# Mutations in a minibinder against methionine–tRNA ligase

Target, methionine–tRNA ligase (possibly a single domain): MITYDDFKKLELRVAVIKEASFHPDADKLYVLKIDSGGTEKQLVAGIRQHYLPEELIGKQIIIIDNLEPKAVRGIMSNGMLLAASDEDGLSLICPDKPRKPGSTVK

Starting binder: SAMKELRKVAKKLSEDEEDLVLQVAHLMKFIGRLLGKGDKEKAKRIYEKYKDEYAKRFAKALKKIKDKEIAKAIIRLIAEIAIEEYEKEKAKNQ

Here is the predicted structure of the unmutated complex.
């Protein structure tokens, strides 16, 4: 079990995808440029089986904004998007209605 | 569903071939959705944009499959996925 204080450690935020390109060295990965209410950030995400770039650009998503940066197959990822999956596929976690980029999740 | 069945069949392939098959399936699903919405021009643009990336790789992957019933099932299931999405989207336009 986790506590409410544990939950508060996560900086969950609304972000908008500005750009989506294929990772040069990993066929399943995107390199995404996102706006999370400030400077543009970069994420690496393995969702190419589920989304074309045309479905991603302009889409609002939820990210963990304070995850430790990590190189993924040689490209830096600064955060992590949230997704739900089952046997039928994967769906990005999004606000139900549009919200300002950088809006907090509680 | 046809996508769930395709995922089961695709697990019998190498990881790279599985990824490719599922990417092709999603492309065809998206094209089916666009056609179901009546957006024929966008559907054509998406097809033309991605056909060269996928057509040769997909044909090569299918050729490598020893069990030809598996290869046939993959082709059938991808078509079914696209048709299911088309019909689902068309029904929304009533």
């Amino acid at each position: 079990m986790i506590t409410y204080d544990d939950f508060k450690k996560l900086e969950l935020r609304v972000a908008v995808i500005k750009e989506a390109s294929f990772h040069p060295d990993a066929d399943k990965l995107y390199v995404l440029k996102i706006d999370s209410g400030g400077t543009e950030k970069q994420l690496v995400a393995g969702i190419r089986q589920h989304y074309l770039p045309e479905e991603l650009i302009g889409k609002q998503i939820i990210i963990i904004d304070n995850l430790e940066p990590k190189a993924v197959r040689g490209i830096m990822s600064n955060g992590m998007l949230l997704a739900a999956s089952d046997e039928d596929g994967l769906s990005l976690i999004c606000p139900d209605k549009p919200r300002k980029p950088g809006s907090t999740v509680k | 569903s046809a996508m769930k069945e395709l995922r089961k069949v695709a697990k019998k392939l190498s990881e790279d071939e599985e990824d490719l098959v599922l990417q092709v399936a999603h492309l065809m699903k998206f094209i089916g959705r666009l056609l179901g919405k009546g957006d024929k021009e966008k559907a054509k643009r998406i097809y033309e944009k991605y056909k060269d990336e996928y057509a040769k790789r997909f044909a090569k992957a299918l050729k490598k499959i020893k069990d030809k019933e598996i290869a046939k099932a993959i082709i059938r299931l991808i078509a079914e996925i696209a048709i299911e999405e088309y019909e689902k989207e068309k029904a929304k336009n009533q």

All structures and effects described here are model-based predictions, and none has been tested experimentally.

## Design 1: E53V

With E53V, binding was expected to stay about level with the starting binder, which remained the baseline. Binder E53, in helix 3, had formed a salt bridge with target R48 while lying near the like-charged target D27. Valine only grazed target F22 and R48, and hydrogen bonds from binder Q23 to target D27 and binder Y54 to target R48 disappeared. Relief of the repulsion may have offset these losses.

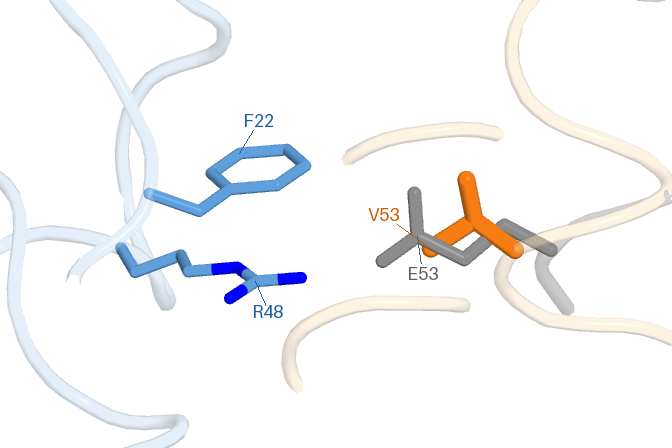
E53V beside target F22 and R48, with the old side chain in gray, the new one in orange and target residues in blue. Dashes in these pictures mark polar contacts in a single prediction; the text goes by what most predictions agree on, which may be fewer bonds.

## Design 2: R33Q

Introduced into the baseline, R33Q produced no net change in predicted binding and was not kept. Binder R33, in helix 2, had formed a salt bridge with target E55, whereas glutamine found no lasting partner. The bridge apparently contributed little, as is common for charge pairs exposed to water.

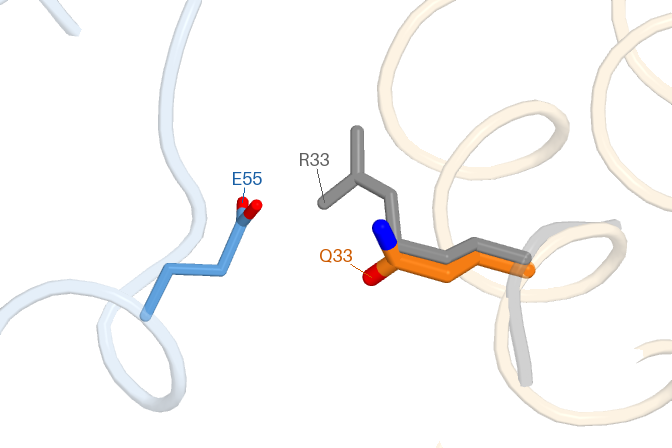
R33Q beside target E55.

## Design 3: S1R, L22Y and Y50V

Versus the baseline, the design carrying S1R, L22Y and Y50V was predicted to bind far worse and could not be placed reliably on the target. Binder S1 had hydrogen-bonded to target D88, binder L22 had rested against target Q49, and binder Y50 had covered target F22, L52 and E54. Removing that broad aromatic surface was a plausible cause, but the mutations could not be separated.

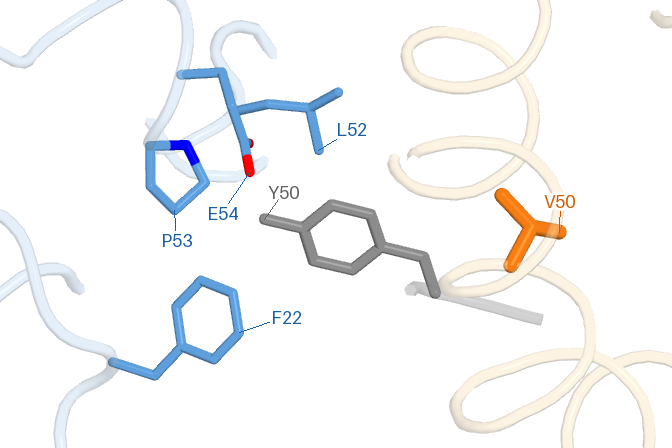
Y50V, laid onto the baseline pose, with target F22, L52, P53 and E54.

## Design 4: F30Y

The F30Y variant showed much poorer predicted binding, with no dependable binding mode. Binder F30, in helix 2, had lain against target L52 and E55. Tyrosine adds only a hydroxyl, so the site may have lacked either the room or a hydrogen-bonding partner for it.

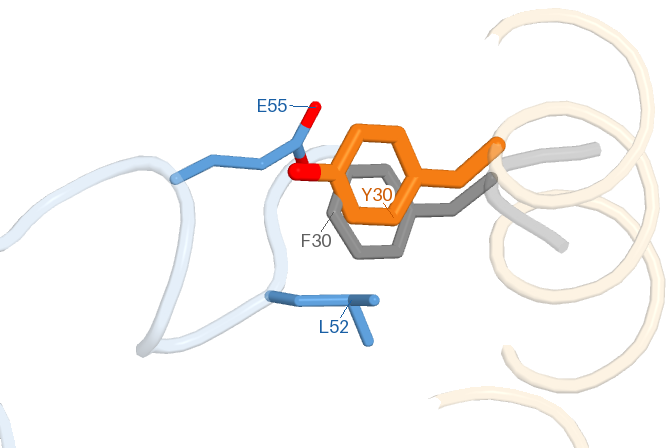
F30Y beside target L52 and E55.

## Design 5: L22I, F30L and R57A

Following L22I, F30L and R57A, the binder was predicted to bind far less tightly, and its placement became uncertain. The mutations branched the side chain facing target Q49, removed the ring against target L52 and E55, and deleted the charge paired with target D27. The result was consistent with a demanding site at binder position 30, although any of the changes could have contributed.

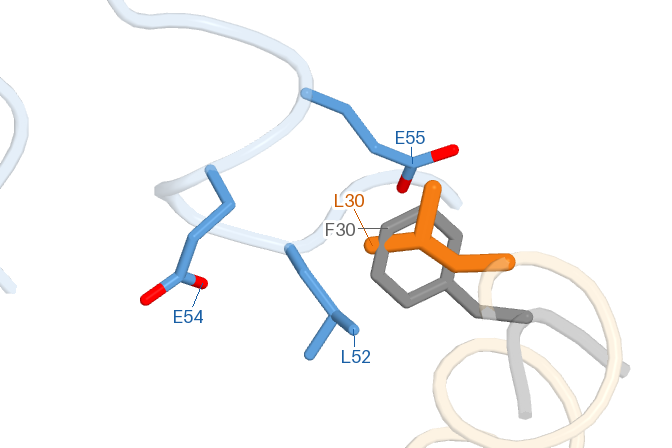
F30L beside target L52, E54 and E55.

## Design 6: Y50N

With Y50N, binding was expected to decrease relative to the baseline. Binder Y50, in helix 3, had packed against target F22, L52 and E54 and hydrogen-bonded to E54. Asparagine only brushed the latter two. Binder K49 settled against target E54, but hydrogen bonds from binder S1 and R7 to target D88 and H50, respectively, were lost. A short polar side chain probably could not cover this partly hydrophobic patch.

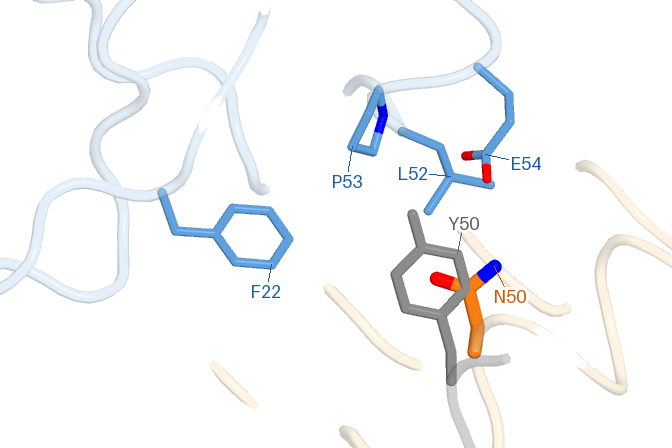
Y50N beside target F22, L52, P53 and E54.

## Design 7: H26N

Introduced into the baseline, H26N produced a predicted loss in binding. Like binder H26 in helix 2, asparagine packed against target Q49 and H50 and hydrogen-bonded to the backbone of H50. It lost the packing on target Y51 and the hydrogen bond to target E55, suggesting that the imidazole ring was needed to span the site.

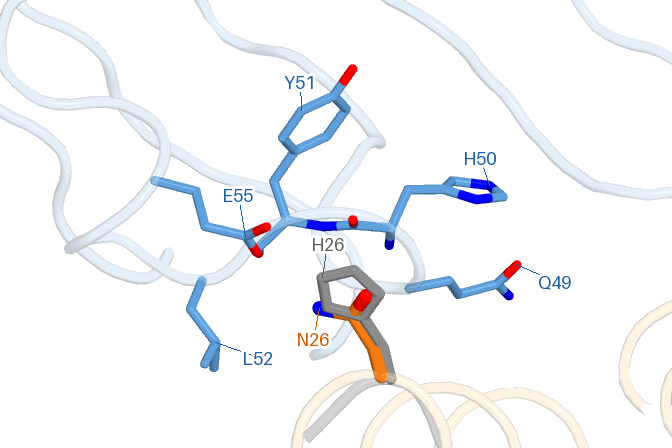
H26N beside target Q49, H50, Y51, L52 and E55.

## Design 8: D19S

Versus the baseline, D19S was predicted to bind better, and it became the new baseline. Binder D19, in helix 2, had touched target K28 and hydrogen-bonded to target Q49. Serine preserved both interactions and also packed against Q49. Binder Y50 gained contact with target P53, while binder H26 no longer packed against target Q49. A smaller, neutral side chain may have fitted more closely while avoiding a negative charge near target D27.

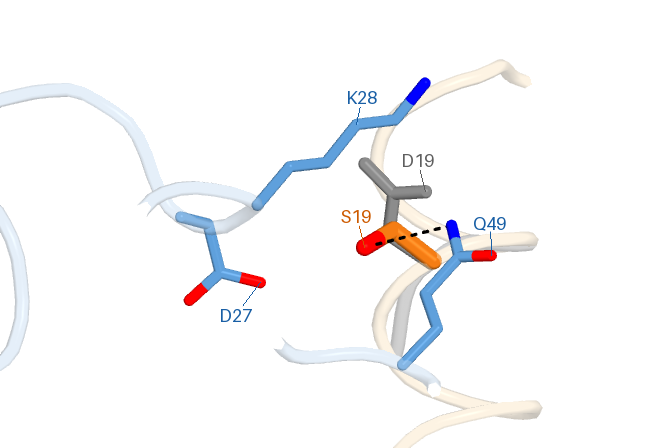
D19S beside target D27, K28 and Q49.

## Design 9: M28L

The M28L variant showed essentially unchanged predicted binding and was not retained. Neither side chain at this helix 2 position made lasting contact with the target. Binder E53 no longer sat near target D27, but this brought no evident benefit.

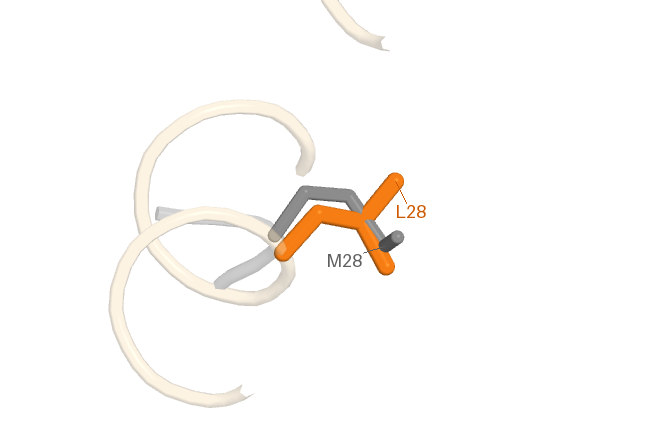
M28L, with no target residue close enough to be drawn.

## Design 10: Q23I

Following Q23I, the binder was predicted to bind far less tightly than the baseline. Binder Q23, in helix 2, had hydrogen-bonded to the backbone and side chain of target D27 and to target R48. Isoleucine retained the packing against target R48 and Q49 but could form none of these bonds, and binder Y50 lost contact with target P53. The site appeared to require an amide's ability to both donate and accept hydrogen bonds.

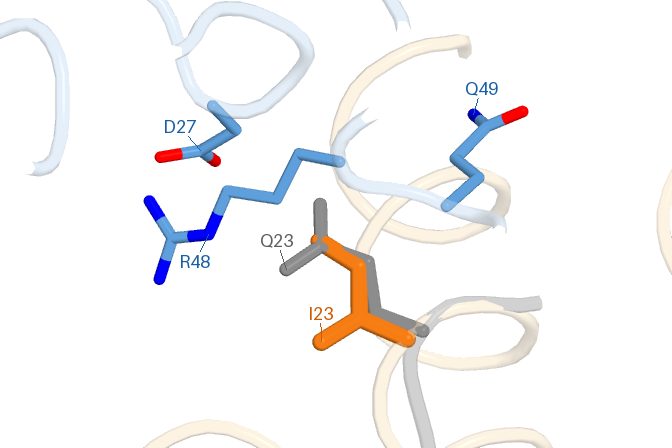
Q23I beside target D27, R48 and Q49.

## Design 11: L20H, I46R and K49V

With L20H, I46R and K49V together, binding was expected to fall sharply, and no reliable complex emerged. Binder L20 had made no persistent target contact. In helix 3, binder I46 had packed against target E54, and binder K49 had formed a salt bridge with it. Disturbing both may have been costly despite the new arginine, though histidine could also have unsettled the binder's fold.

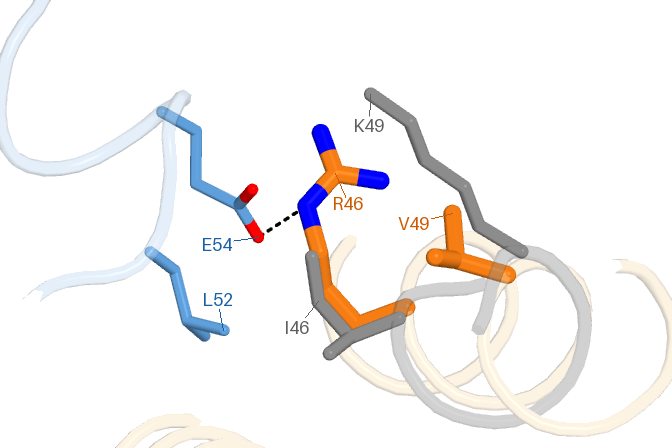
I46R and K49V beside target L52 and E54.

## Design 12: S19G

Introduced into the baseline, S19G produced a loss in predicted binding. Glycine scarcely reached target K28 and Q49 and gave up the hydrogen bond to Q49; new packing between binder E53 and target F22 did not compensate. Smaller was therefore not always better: serine's hydroxyl probably mattered, and glycine also tends to destabilize helices.

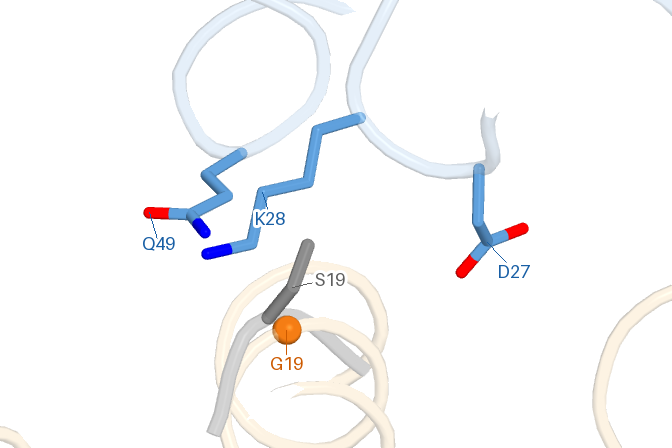
S19G beside target D27, K28 and Q49.

## Design 13: L27Y, K49R and R57K

Versus the baseline, the combination of L27Y, K49R and R57K was predicted to bind far worse, without a well-defined position on the target. Binder K49 and R57 had paired with target E54 and D27, respectively, and both replacements preserved the positive charge. Binder L27 had packed against target L52, so crowding by tyrosine was a reasonable suspicion, though it was never examined alone.

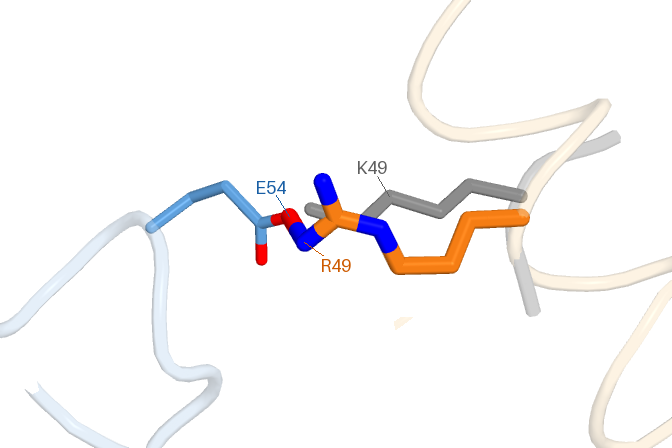
K49R beside target E54.

## Design 14: L22V

The L22V variant showed poorer predicted binding. Valine still packed against target Q49 from helix 2, while binder S19 gained a hydrogen bond to target D27 and binder R7 lost its packing on target D88. These contacts did not clearly explain the decline; valine's shorter reach and lower helix propensity may have contributed.

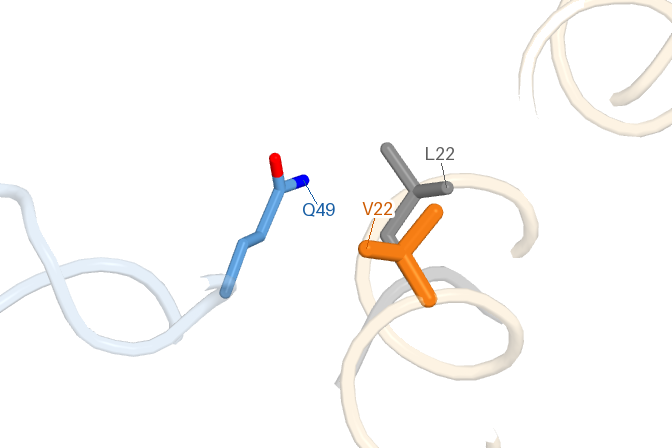
L22V beside target Q49.

## Design 15: R7Q, R33Y and I46G

Following R7Q, R33Y and I46G, the binder was predicted to bind much less tightly and had no convincing pose. In the baseline, binder R7 in helix 1 had packed against target D88 and hydrogen-bonded to its backbone, binder R33 had paired with target E55, and binder I46 had touched target E54. Since R33Q had been tolerated, loss of that salt bridge alone seemed insufficient. The bulky tyrosine, the helical glycine and the loss of R7 all remained possible causes.

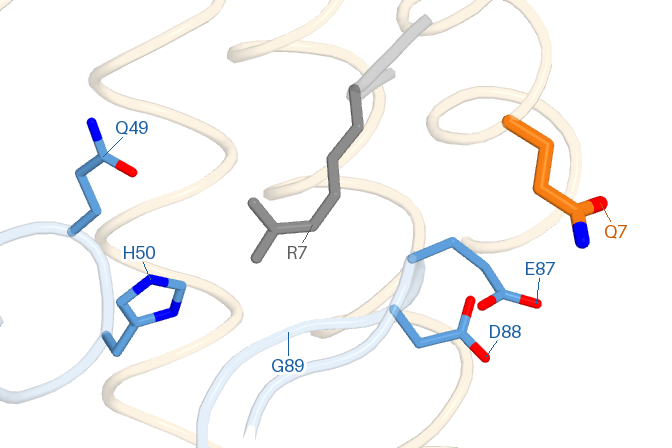
R7Q, laid onto the baseline pose, with target Q49, H50, E87, D88 and G89.

## Design 16: Y54W

With Y54W, binding was expected to decrease. Binder Y54, in helix 3, had hydrogen-bonded to target R48, which tryptophan only skimmed. Binder S19 gained a hydrogen bond to target D27, but binder R7 and Y50 lost their packing on target D88 and P53, respectively. Tyrosine's hydroxyl can accept a hydrogen bond from arginine, and the larger indole apparently offered no substitute.

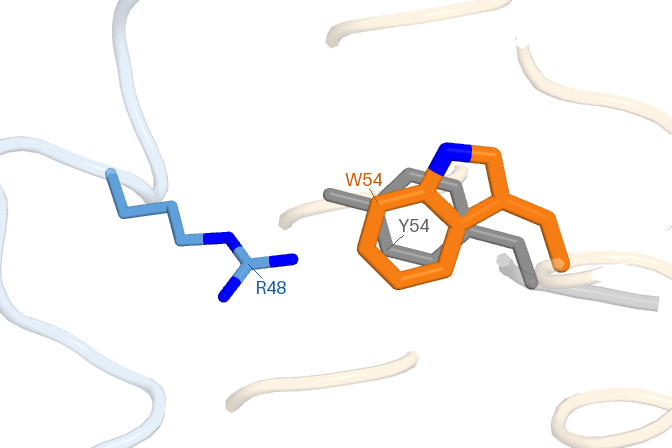
Y54W beside target R48.

## Design 17: Q23V

Introduced into the baseline, Q23V produced a large predicted loss in binding and left the binder's placement unresolved. Like isoleucine, valine had no polar side-chain group for target D27 and R48. The similar outcomes reinforced the inference that glutamine's hydrogen bonds anchored this region.

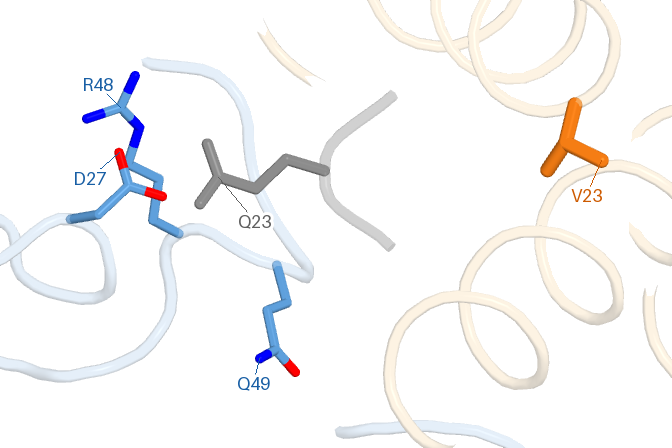
Q23V, laid onto the baseline pose, with target D27, R48 and Q49.

## Design 18: M3K, G32A and D52P

Versus the baseline, the design with M3K, G32A and D52P was predicted to bind better, and all three mutations were carried forward. In helix 1, binder M3 had only grazed target D88, whereas lysine hydrogen-bonded to its backbone. Binder positions 32 and 52 made no lasting target contact before or after, but might have influenced the shape or stability of helices 2 and 3. Binder E53 gained packing on target F22, and binder R7 lost its packing on target D88. No single mutation could be credited.

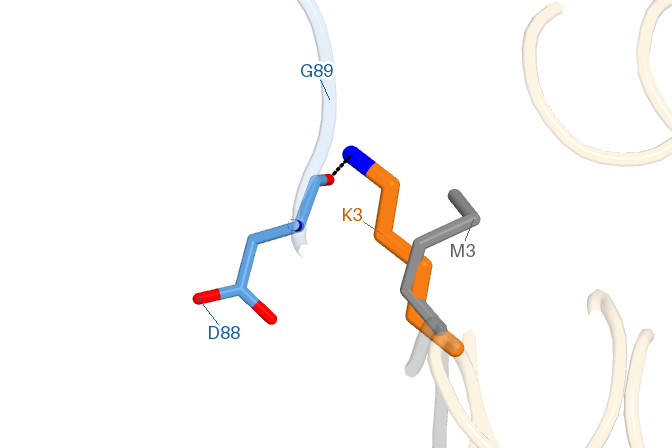
M3K beside target D88 and G89.

## Design 19: L22F, R33K and Y54F

The variant with L22F, R33K and Y54F showed poorer predicted binding than the new baseline. Phenylalanine at binder position 22 still packed against target Q49, but binder S19 shifted its hydrogen bond from that residue to target D27, and binder Q23 lost its packing on target Q49. Binder K33 did not maintain the bridge to target E55, and binder F54 lacked the hydroxyl for target R48. A new bond from binder R7 to the backbone of target E87 did not compensate. The loss agreed with the earlier sensitivity of binder positions 22 and 54, without isolating either.

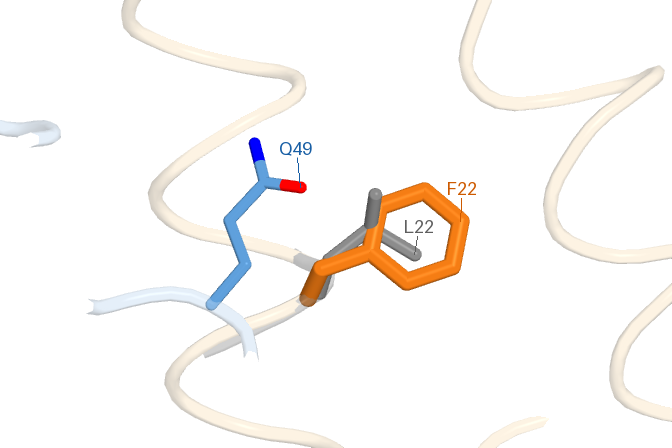
L22F beside target Q49.

## What the target wants from a binder

Design 18, carrying M3K, D19S, G32A and D52P, was the best overall and was predicted to bind far better than the starting binder, with a confidently modelled interface.

Final binder: SAKKELRKVAKKLSEDEESLVLQVAHLMKFIARLLGKGDKEKAKRIYEKYKPEYAKRFAKALKKIKDKEIAKAIIRLIAEIAIEEYEKEKAKNQ

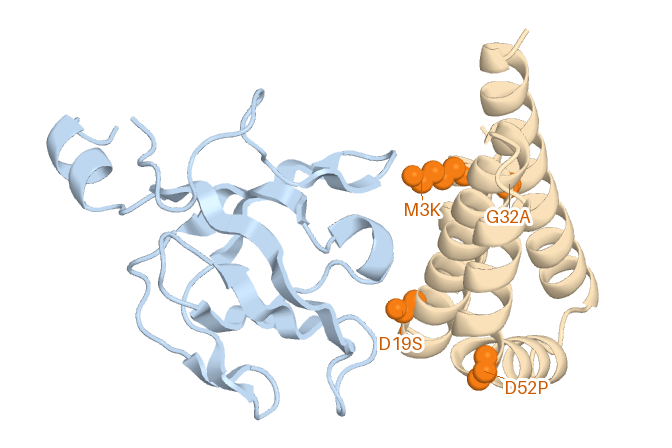
The final complex, with the target in pale blue, the binder in pale orange and side chains that differ from the start as orange spheres.

The predictions favored an interface carried by binder helices 2 and 3. Its polar part called for glutamine at binder position 23 to link target D27 and R48, histidine at 26 to reach from target H50 to E55, and tyrosine at 54 to hydrogen-bond to target R48. Facing target Q49, serine was preferred to aspartate or glycine at binder position 19, and leucine to valine at 22.

The surface around target F22 and L52 favored aromatic packing, from phenylalanine at binder position 30 and tyrosine at 50. Binder L27, I46, K49 and R57 were best left in place, and K3, A32 and P52 were favored as a set, although none of these was examined singly. The salt bridges from binder R33 and E53 each appeared dispensable.

The predictions argued most strongly against branched hydrophobic residues at binder position 23 and an added hydroxyl at 30. They also disfavored replacing the rings at 26 or 50 with a short amide, or the tyrosine at 54 with tryptophan.